The starting design is a 90-residue minibinder that lays its β-strands against a largely helical surface of the target, a four helix bundle protein from Ekhidna sp. All structures and binding effects described here are inferred by computation, not observed in experiments.

Target sequence: MKVENVLMMAKIESFEELDCWKSSKELTILIYDICESEKFKTEFFAKDQLKRAALSSMNNIAEGFGRFSNKEFIRFLNFSTASLDEVHSMILLYSELGYISDMDKIRAIEILKKSKHQTLAFIKYLRTKL

Starting binder sequence: MLEYSEDQVERVKNYFESLDLSPQKISDDDDESETIYSAVLENFDHGGLESEFVTIFLVIDEDGDASFFIDVADGEPTEDDVEAILDYLD

Modelled complex:
């Protein structure tokens, strides 16, 4: 690809192209799948809390993207990482209680760590622009 | 913050051109805009650097000038860390 083609590329202005949003969505999809397990079906409160935290991680990224300043964007990205920590805490508990298999626990934590790292890296970058 | 040479920037640009990634546009309310391409290297172990994650942003400003930003899992990347990463990308 020529350098000119890179500089002339059409730009897509949407939070859905953010890698951290993509990773938080991937986690959320997995959380919804985990909540469909037979063991988890009767745990109404537990799966509602887990789904809500997962959705918050991705939705805070989208909301921050829509803000007018990088300072506000950073604030919402920090809310997203806090929601990821909440998901992490619940996954550890529910795995110990037998609601989440060891394989699902490992996979969810891998995606969660990736999402958190991408979000923190983006925060660090945005801070250089303040 | 590390300042990067034109050669280092060109090496990063060559890597991202090979990836065919979608751009991420960032603007603030002062009408500054940037196009960002990002890549994540997982479980990086090369050139003396070990890091669970390495994040690389290629940044194109509104004038078309390129720069890059690198983050590693622990602390700030050193000049040696940056070279280890660029060597891996080559």
């Amino acid at each position: 690809m020529k350098v000119e083609n890179v500089l002339m590329m059409a730009k897509i202005e949407s939070f859905e192209e953010l890698d951290c949003w993509k990773s938080s969505k991937e986690l959320t999809i997995l959380i919804y799948d985990i909540c469909e397990s037979e063991k988890f079906k009767t745990e109404f409160f537990a799966k509602d809390q887990l789904k809500r935290a997962a959705l918050s991680s991705m939705n805070n990224i989208a909301e921050g993207f829509g803000r007018f300043s990088n300072k506000e964007f950073i604030r919402f990205l920090n809310f997203s990482t806090a929601s990821l920590d909440e998901v992490h805490s619940m996954i550890l508990l529910y795995s110990e209680l037998g609601y989440i298999s060891d394989m699902d626990k490992i996979r969810a934590i891998e995606i969660l760590k990736k999402s958190k790292h991408q979000t923190l890296a983006f925060i660090k970058y945005l801070r250089t622009k303040l | 913050m590390l300042e990067y040479s034109e050669d280092q920037v060109e090496r990063v640009k060559n890597y991202f051109e090979s990836l065919d990634l979608s751009p991420q546009k960032i603007s603030d309310d002062d009408d500054e805009s940037e196009t960002i391409y990002s890549a994540v290297l997982e479980n990086f172990d090369h050139g003396g650097l070990e890091s669970e994650f390495v994040t690389i942003f290629l940044v194109i400003d509104e004038d078309g000038d390129a720069s890059f930003f690198i983050d590693v899992a622990d602390g700030e990347p050193t000049e040696d860390d940056v070279e280890a990463i660029l060597d891996y990308l080559d």

Binder residues F53, T55, F57, V59, F69 and D71 follow a target helix from K113 to Y125, and I26, I36 and V40 meet the same helix at F122, Y125 and Q118. Around them, binder E34, E42, E52 and D71 form salt bridges with target K129, K114, K113 and K124, respectively. Binder Q24 and S38 engage the target segment from E17 to D19, while D29 makes a backbone hydrogen bond with F68 in a target loop.

## Mutant 1: E10Q

E10Q ranks about the same as the starting design. The change removes a negative charge from the binder's first helix, where neither glutamate nor glutamine keeps a steady contact with the target. The starting design remains the parent, the best design so far and the one on which the next change is made.

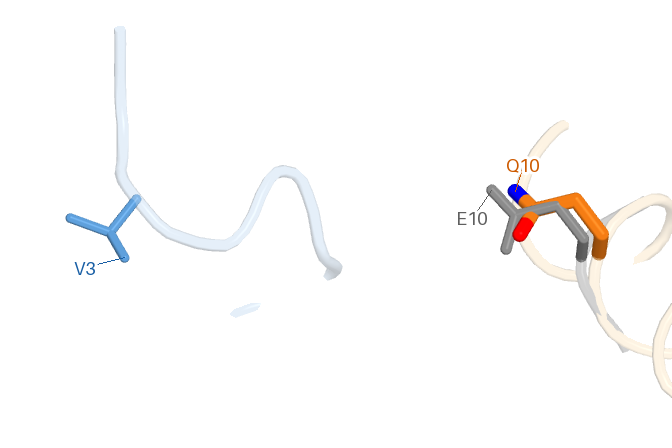
E10Q near target V3, with the old side chain in gray, the new one in orange and target residues in blue. Each close-up shows one of several predicted models, with close polar atoms joined by dashes; the text counts only contacts that most of the models share.

## Mutant 2: K13L

K13L is computed to be neutral. This position is also in the binder's first helix, and although the modelled pose shifts, neither lysine nor leucine consistently reaches the target. The change is not kept.

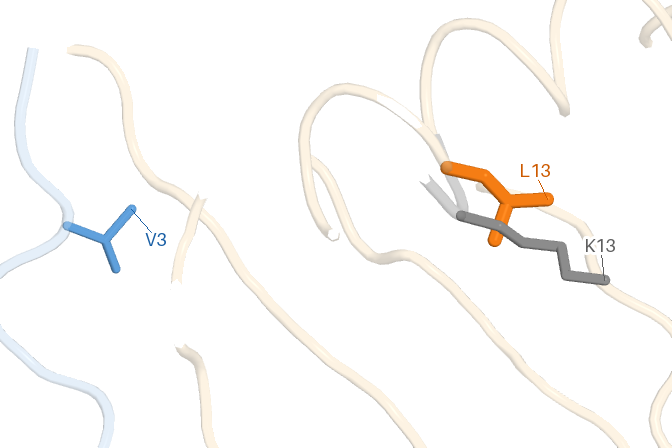
K13L, shown with target V3.

## Mutant 3: Q24V

Q24V is predicted to stabilize the complex greatly. In the binder's first strand, glutamine lies against target E17 and L18 and hydrogen bonds to the backbone of D19. Valine gives up that bond and settles against L18 and F65 as the pose shifts. Binder S22 also comes to rest on target E17, and binder E42 on K114. A compact, nonpolar side chain that favors strands probably suits the leucine and phenylalanine better than an amide does. This mutant becomes the parent.

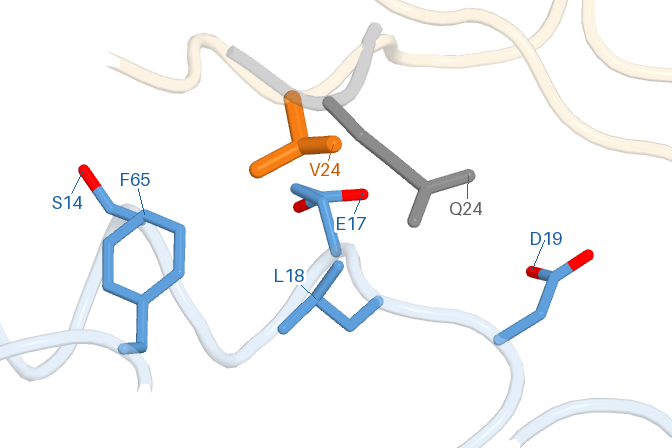
Q24V among target S14, E17, L18, D19 and F65.

## Mutant 4: D71W

With D71W, the ranking is essentially unchanged. Aspartate in the binder's sixth strand touches target A121 and forms a salt bridge with K124. Tryptophan lies against both without the charge pairing, and binder T55 gains contact with target H117. The new contacts may offset the lost bridge, or the bridge may be worth little. The parent keeps D71.

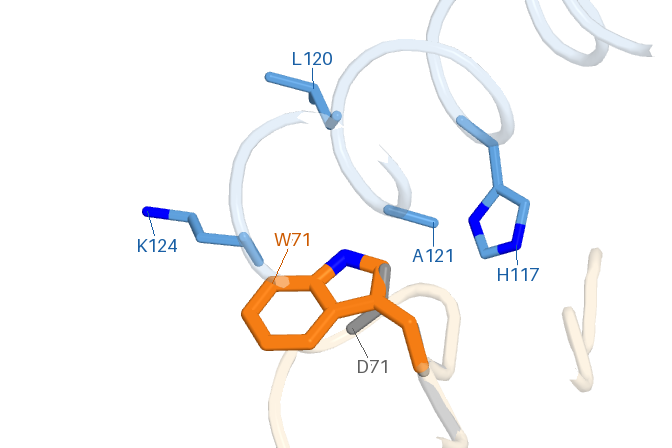
D71W with target H117, L120, A121 and K124, the old binder laid onto the new pose.

## Mutant 5: D28N

The D28N mutant is expected to bind about as well as the parent. Both aspartate and asparagine at this first-strand position only graze target F68 and N70, so the charge seems to matter little. D28 stays.

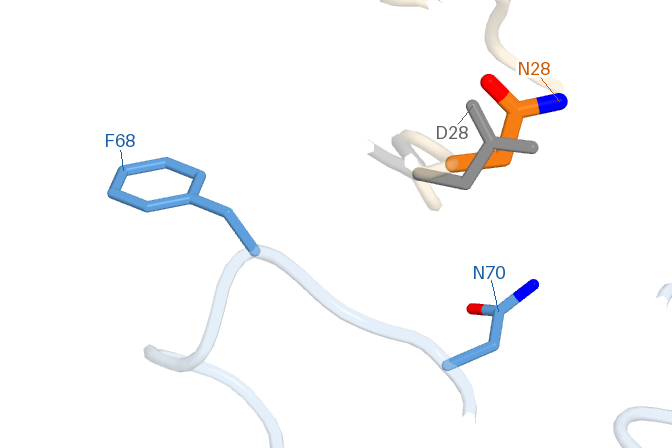
D28N beside target F68 and N70.

## Mutant 6: I26H

I26H ranks lower than the parent. Isoleucine in the first strand nestles against target F65 and F122, whereas histidine leaves them to hydrogen bond with N70 and touch F73. The polar ring's new contacts apparently do not repay the loss of nonpolar packing against those phenylalanines. The change is dropped.

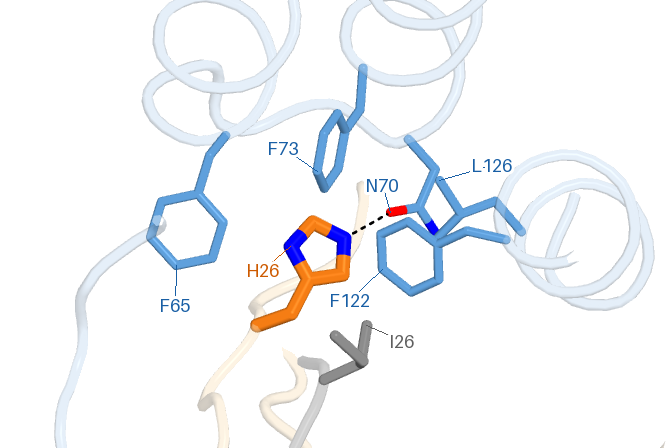
I26H with target F65, N70, F73, F122 and L126.

## Mutant 7: I36Y

I36Y is computed to be strongly unfavorable. Isoleucine in the binder's second strand rests on target Y125, while tyrosine reaches toward L18 and F122 instead. Binder V24, I26 and F57 already cover those residues, so the larger ring may crowd an occupied region while leaving Y125 less covered. I36 is retained.

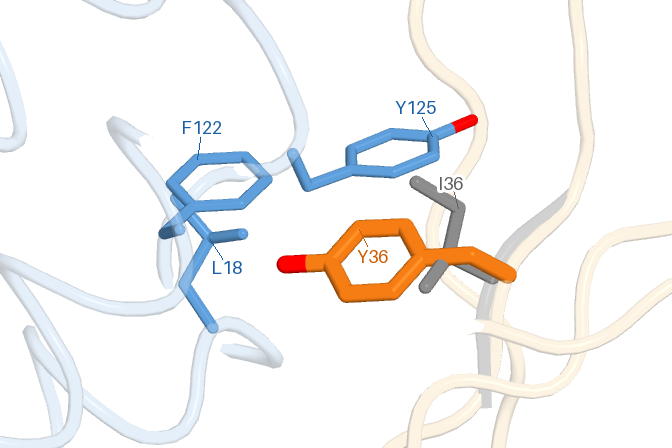
I36Y with target L18, F122 and Y125.

## Mutant 8: E34L

The E34L mutant is expected to be a weaker binder. Glutamate in the second strand hydrogen bonds to target Y125 and pairs with the charge of K129. Leucine can do neither and hardly reaches them, and binder I26 also loses contact with target F122. Giving up polar interactions with little packing in return is the likely cost. The parent stands.

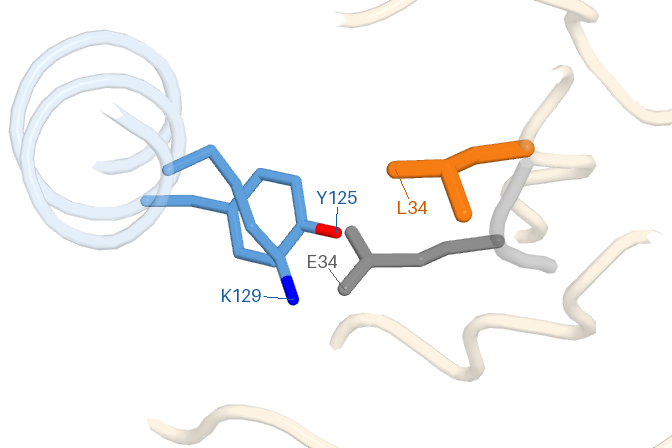
E34L beside target Y125 and K129.

## Mutant 9: V59Q

V59Q ranks far worse than the parent. Valine in the binder's fifth strand sits against target Y125. Glutamine keeps that contact and adds hydrogen bonds to Y125 and K129, but binder I26 parts from target F122 and binder E52 loses its salt bridge with K113. The new bonds may not cover the cost of removing water from a flexible amide at a site suited to a nonpolar group. V59 stays.

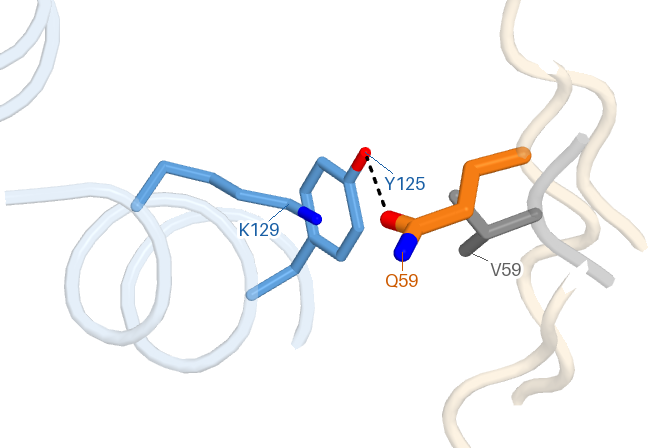
V59Q with target Y125 and K129.

## Mutant 10: V40T

V40T is computed to be favorable. Valine in the second strand touches target Q118, and threonine preserves the contact while adding a hydrogen bond to it. Binder V24 also gains contact with target E17. Threonine has nearly the same branched shape as valine, so it probably supplies a partner for the polar glutamine without disturbing the fit. The new parent carries Q24V and V40T.

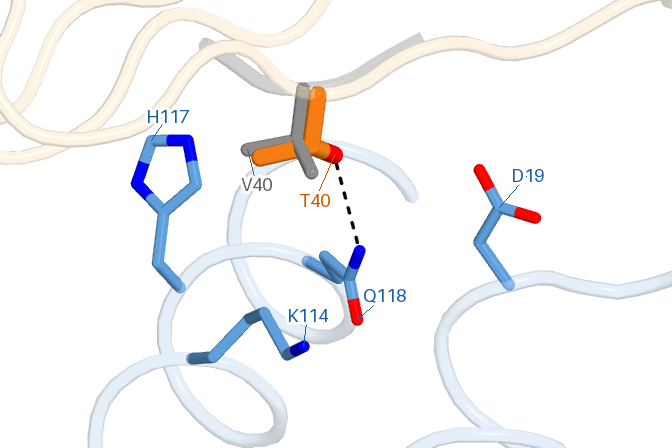
V40T among target D19, K114, H117 and Q118.

## Mutant 11: E42R

E42R is predicted to destabilize the complex. Glutamate in the second strand lies along target K114 and forms a salt bridge with it. Arginine pairs with target E110 instead. The exchange is apparently unequal, perhaps because it loses the packing against K114 and brings a positive charge near that lysine. The change is discarded.

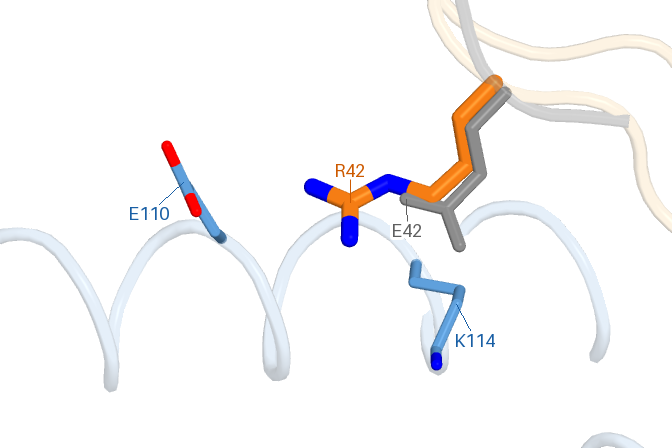
E42R with target E110 and K114.

## Mutant 12: L21K

L21K ranks higher than the parent. Leucine in this binder loop has no lasting contact with the target, whereas lysine forms a salt bridge with target D19. Elsewhere, binder D28 closes on target N70 and hydrogen bonds to its backbone and side chain. The new charge pair is the most direct explanation, though the N70 contacts could contribute. L21K joins Q24V and V40T in the parent.

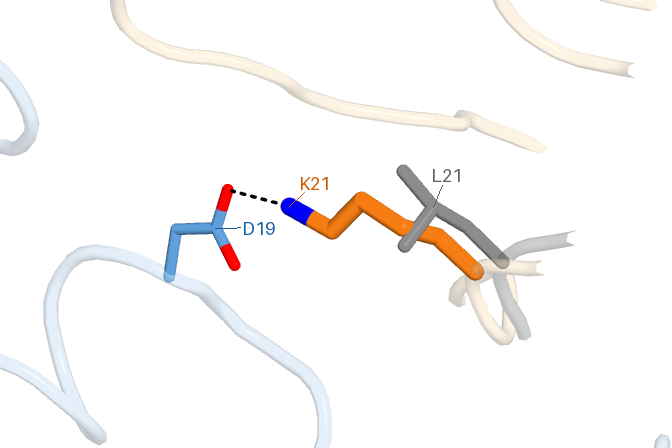
L21K beside target D19.

## Mutant 13: S27Y

S27Y has no appreciable effect on the ranking. Serine in the first strand only skims target F68, S69 and N70, while tyrosine leans on F68. Binder D29 gains a hydrogen bond to target S69, but D28 loses its bonds to N70 and V24 moves off F65. These gains and losses may cancel, and the change is not carried forward.

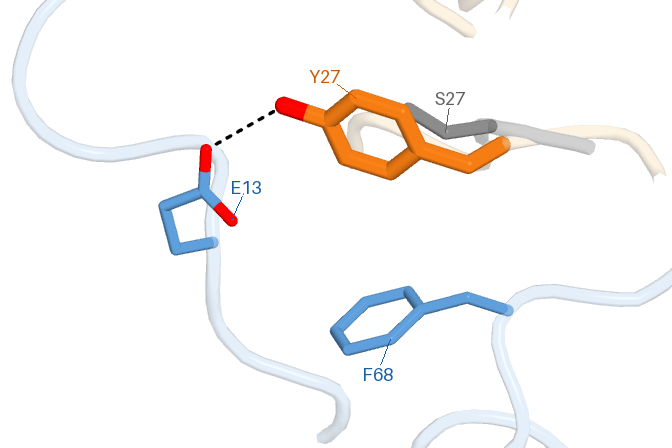
S27Y with target E13 and F68.

## Mutant 14: S38Y

The S38Y mutant is expected to be a much weaker binder. Serine in the second strand hydrogen bonds to target D19. Tyrosine presses against L18, D19 and F122 and bonds to the backbone of D19 and C20, while binder I26 loses target F65. The added contacts do not explain the result, but the ring may be too bulky here, as suspected for I36Y. S38 remains.

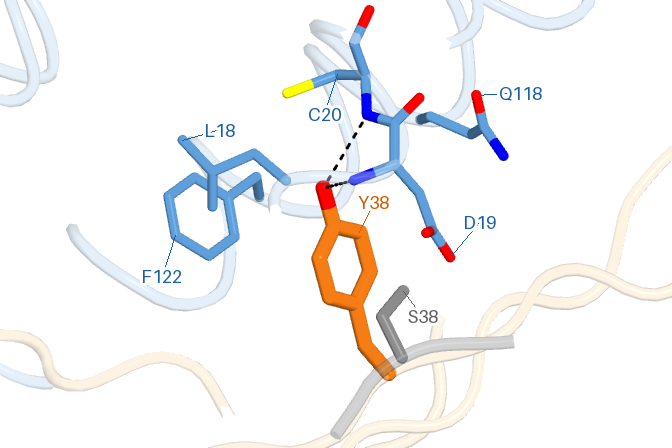
S38Y among target L18, D19, C20, Q118 and F122.

## Mutant 15: K21F

K21F is computed to be unfavorable. Phenylalanine finds no steady partner on the target, and both the salt bridge with target D19 and the contacts of binder D28 with N70 disappear. Its resemblance to the original leucine suggests that this loop position benefits from positive charge rather than nonpolar bulk. The parent keeps K21.

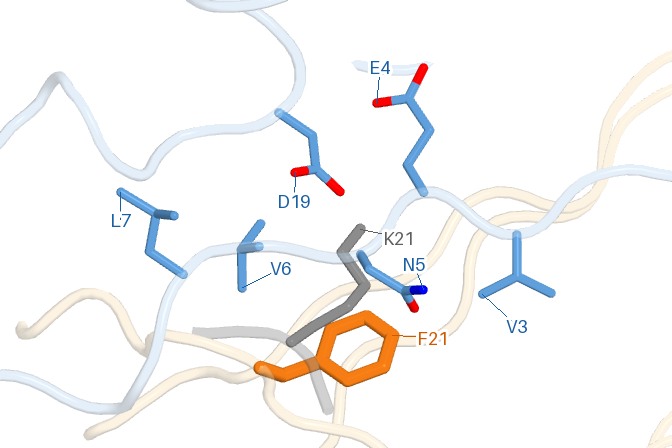
K21F with target V3, E4, N5, V6, L7 and D19.

## Mutant 16: S38G

S38G ranks about level with the parent. Glycine loses the hydrogen bond to target D19 and scarcely contacts it. Binder D28 releases target N70, while D29 gains a hydrogen bond to S69. Taken with S38Y, this suggests that small size matters more at position 38 than the hydroxyl does. The change is not adopted.

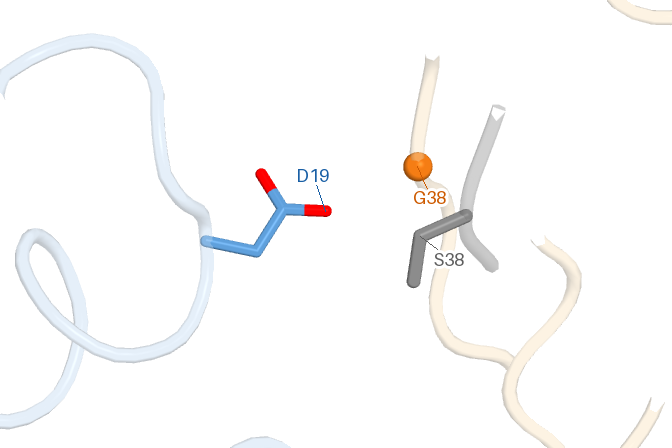
S38G beside target D19.

## Mutant 17: E34Y

E34Y is predicted to leave the stability of the complex about the same. Tyrosine replaces glutamate's hydrogen bond and salt bridge by lying against the same target residues, Y125 and K129, and binder S27 gains contact with F68. Since leucine hardly reaches this pair and ranks lower, engaging it seems to matter more than the type of interaction. E34 is kept.

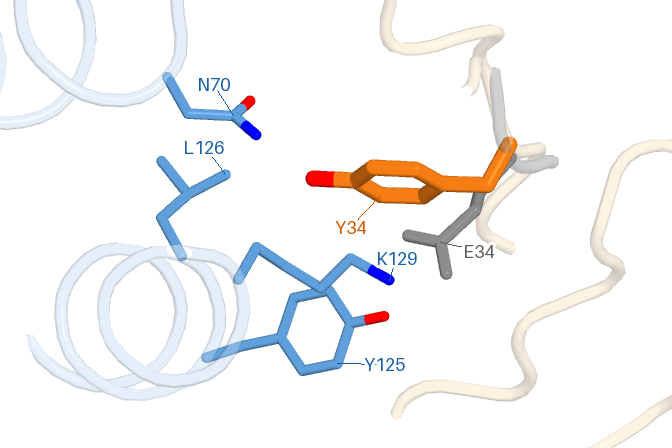
E34Y with target N70, Y125, L126 and K129.

## The final design and what the target favors

The best design overall is mutant 12, which carries L21K, Q24V and V40T. It ranks far better than the starting design, and its interface is predicted with confidence.

Final binder sequence: MLEYSEDQVERVKNYFESLDKSPVKISDDDDESETIYSATLENFDHGGLESEFVTIFLVIDEDGDASFFIDVADGEPTEDDVEAILDYLD

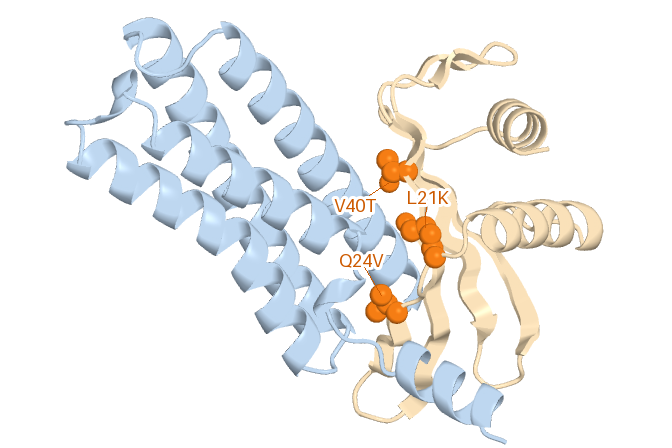
The final complex, with the target in pale blue, the binder in pale orange and the side chains that differ from the start as orange spheres.

The predictions favor compact, branched, nonpolar side chains over the target's hydrophobic residues: binder V24 and I26 against L18, F65 and F122, and binder I36 and V59 against Y125. Binder F53, T55, F57 and F69 also line the target helix in the model, although no mutant tests them.

Around this core, the predictions favor matched polar partners: lysine at binder position 21 for target D19, threonine at 40 for Q118 and glutamate at 42 for K114. Binder position 34 appears to need a side chain that engages Y125 and K129, as glutamate and tyrosine both do, and position 38 a small one such as serine or glycine. The changes tried at binder positions 10, 13, 27, 28 and 71 make little difference.

The predictions disfavor bulky rings at binder positions 36 and 38, polar replacements at 26 and 59, leucine at 34 and charge reversal at 42. An added hydrogen bond appears most useful against this target when the side chain making it also preserves the existing fit.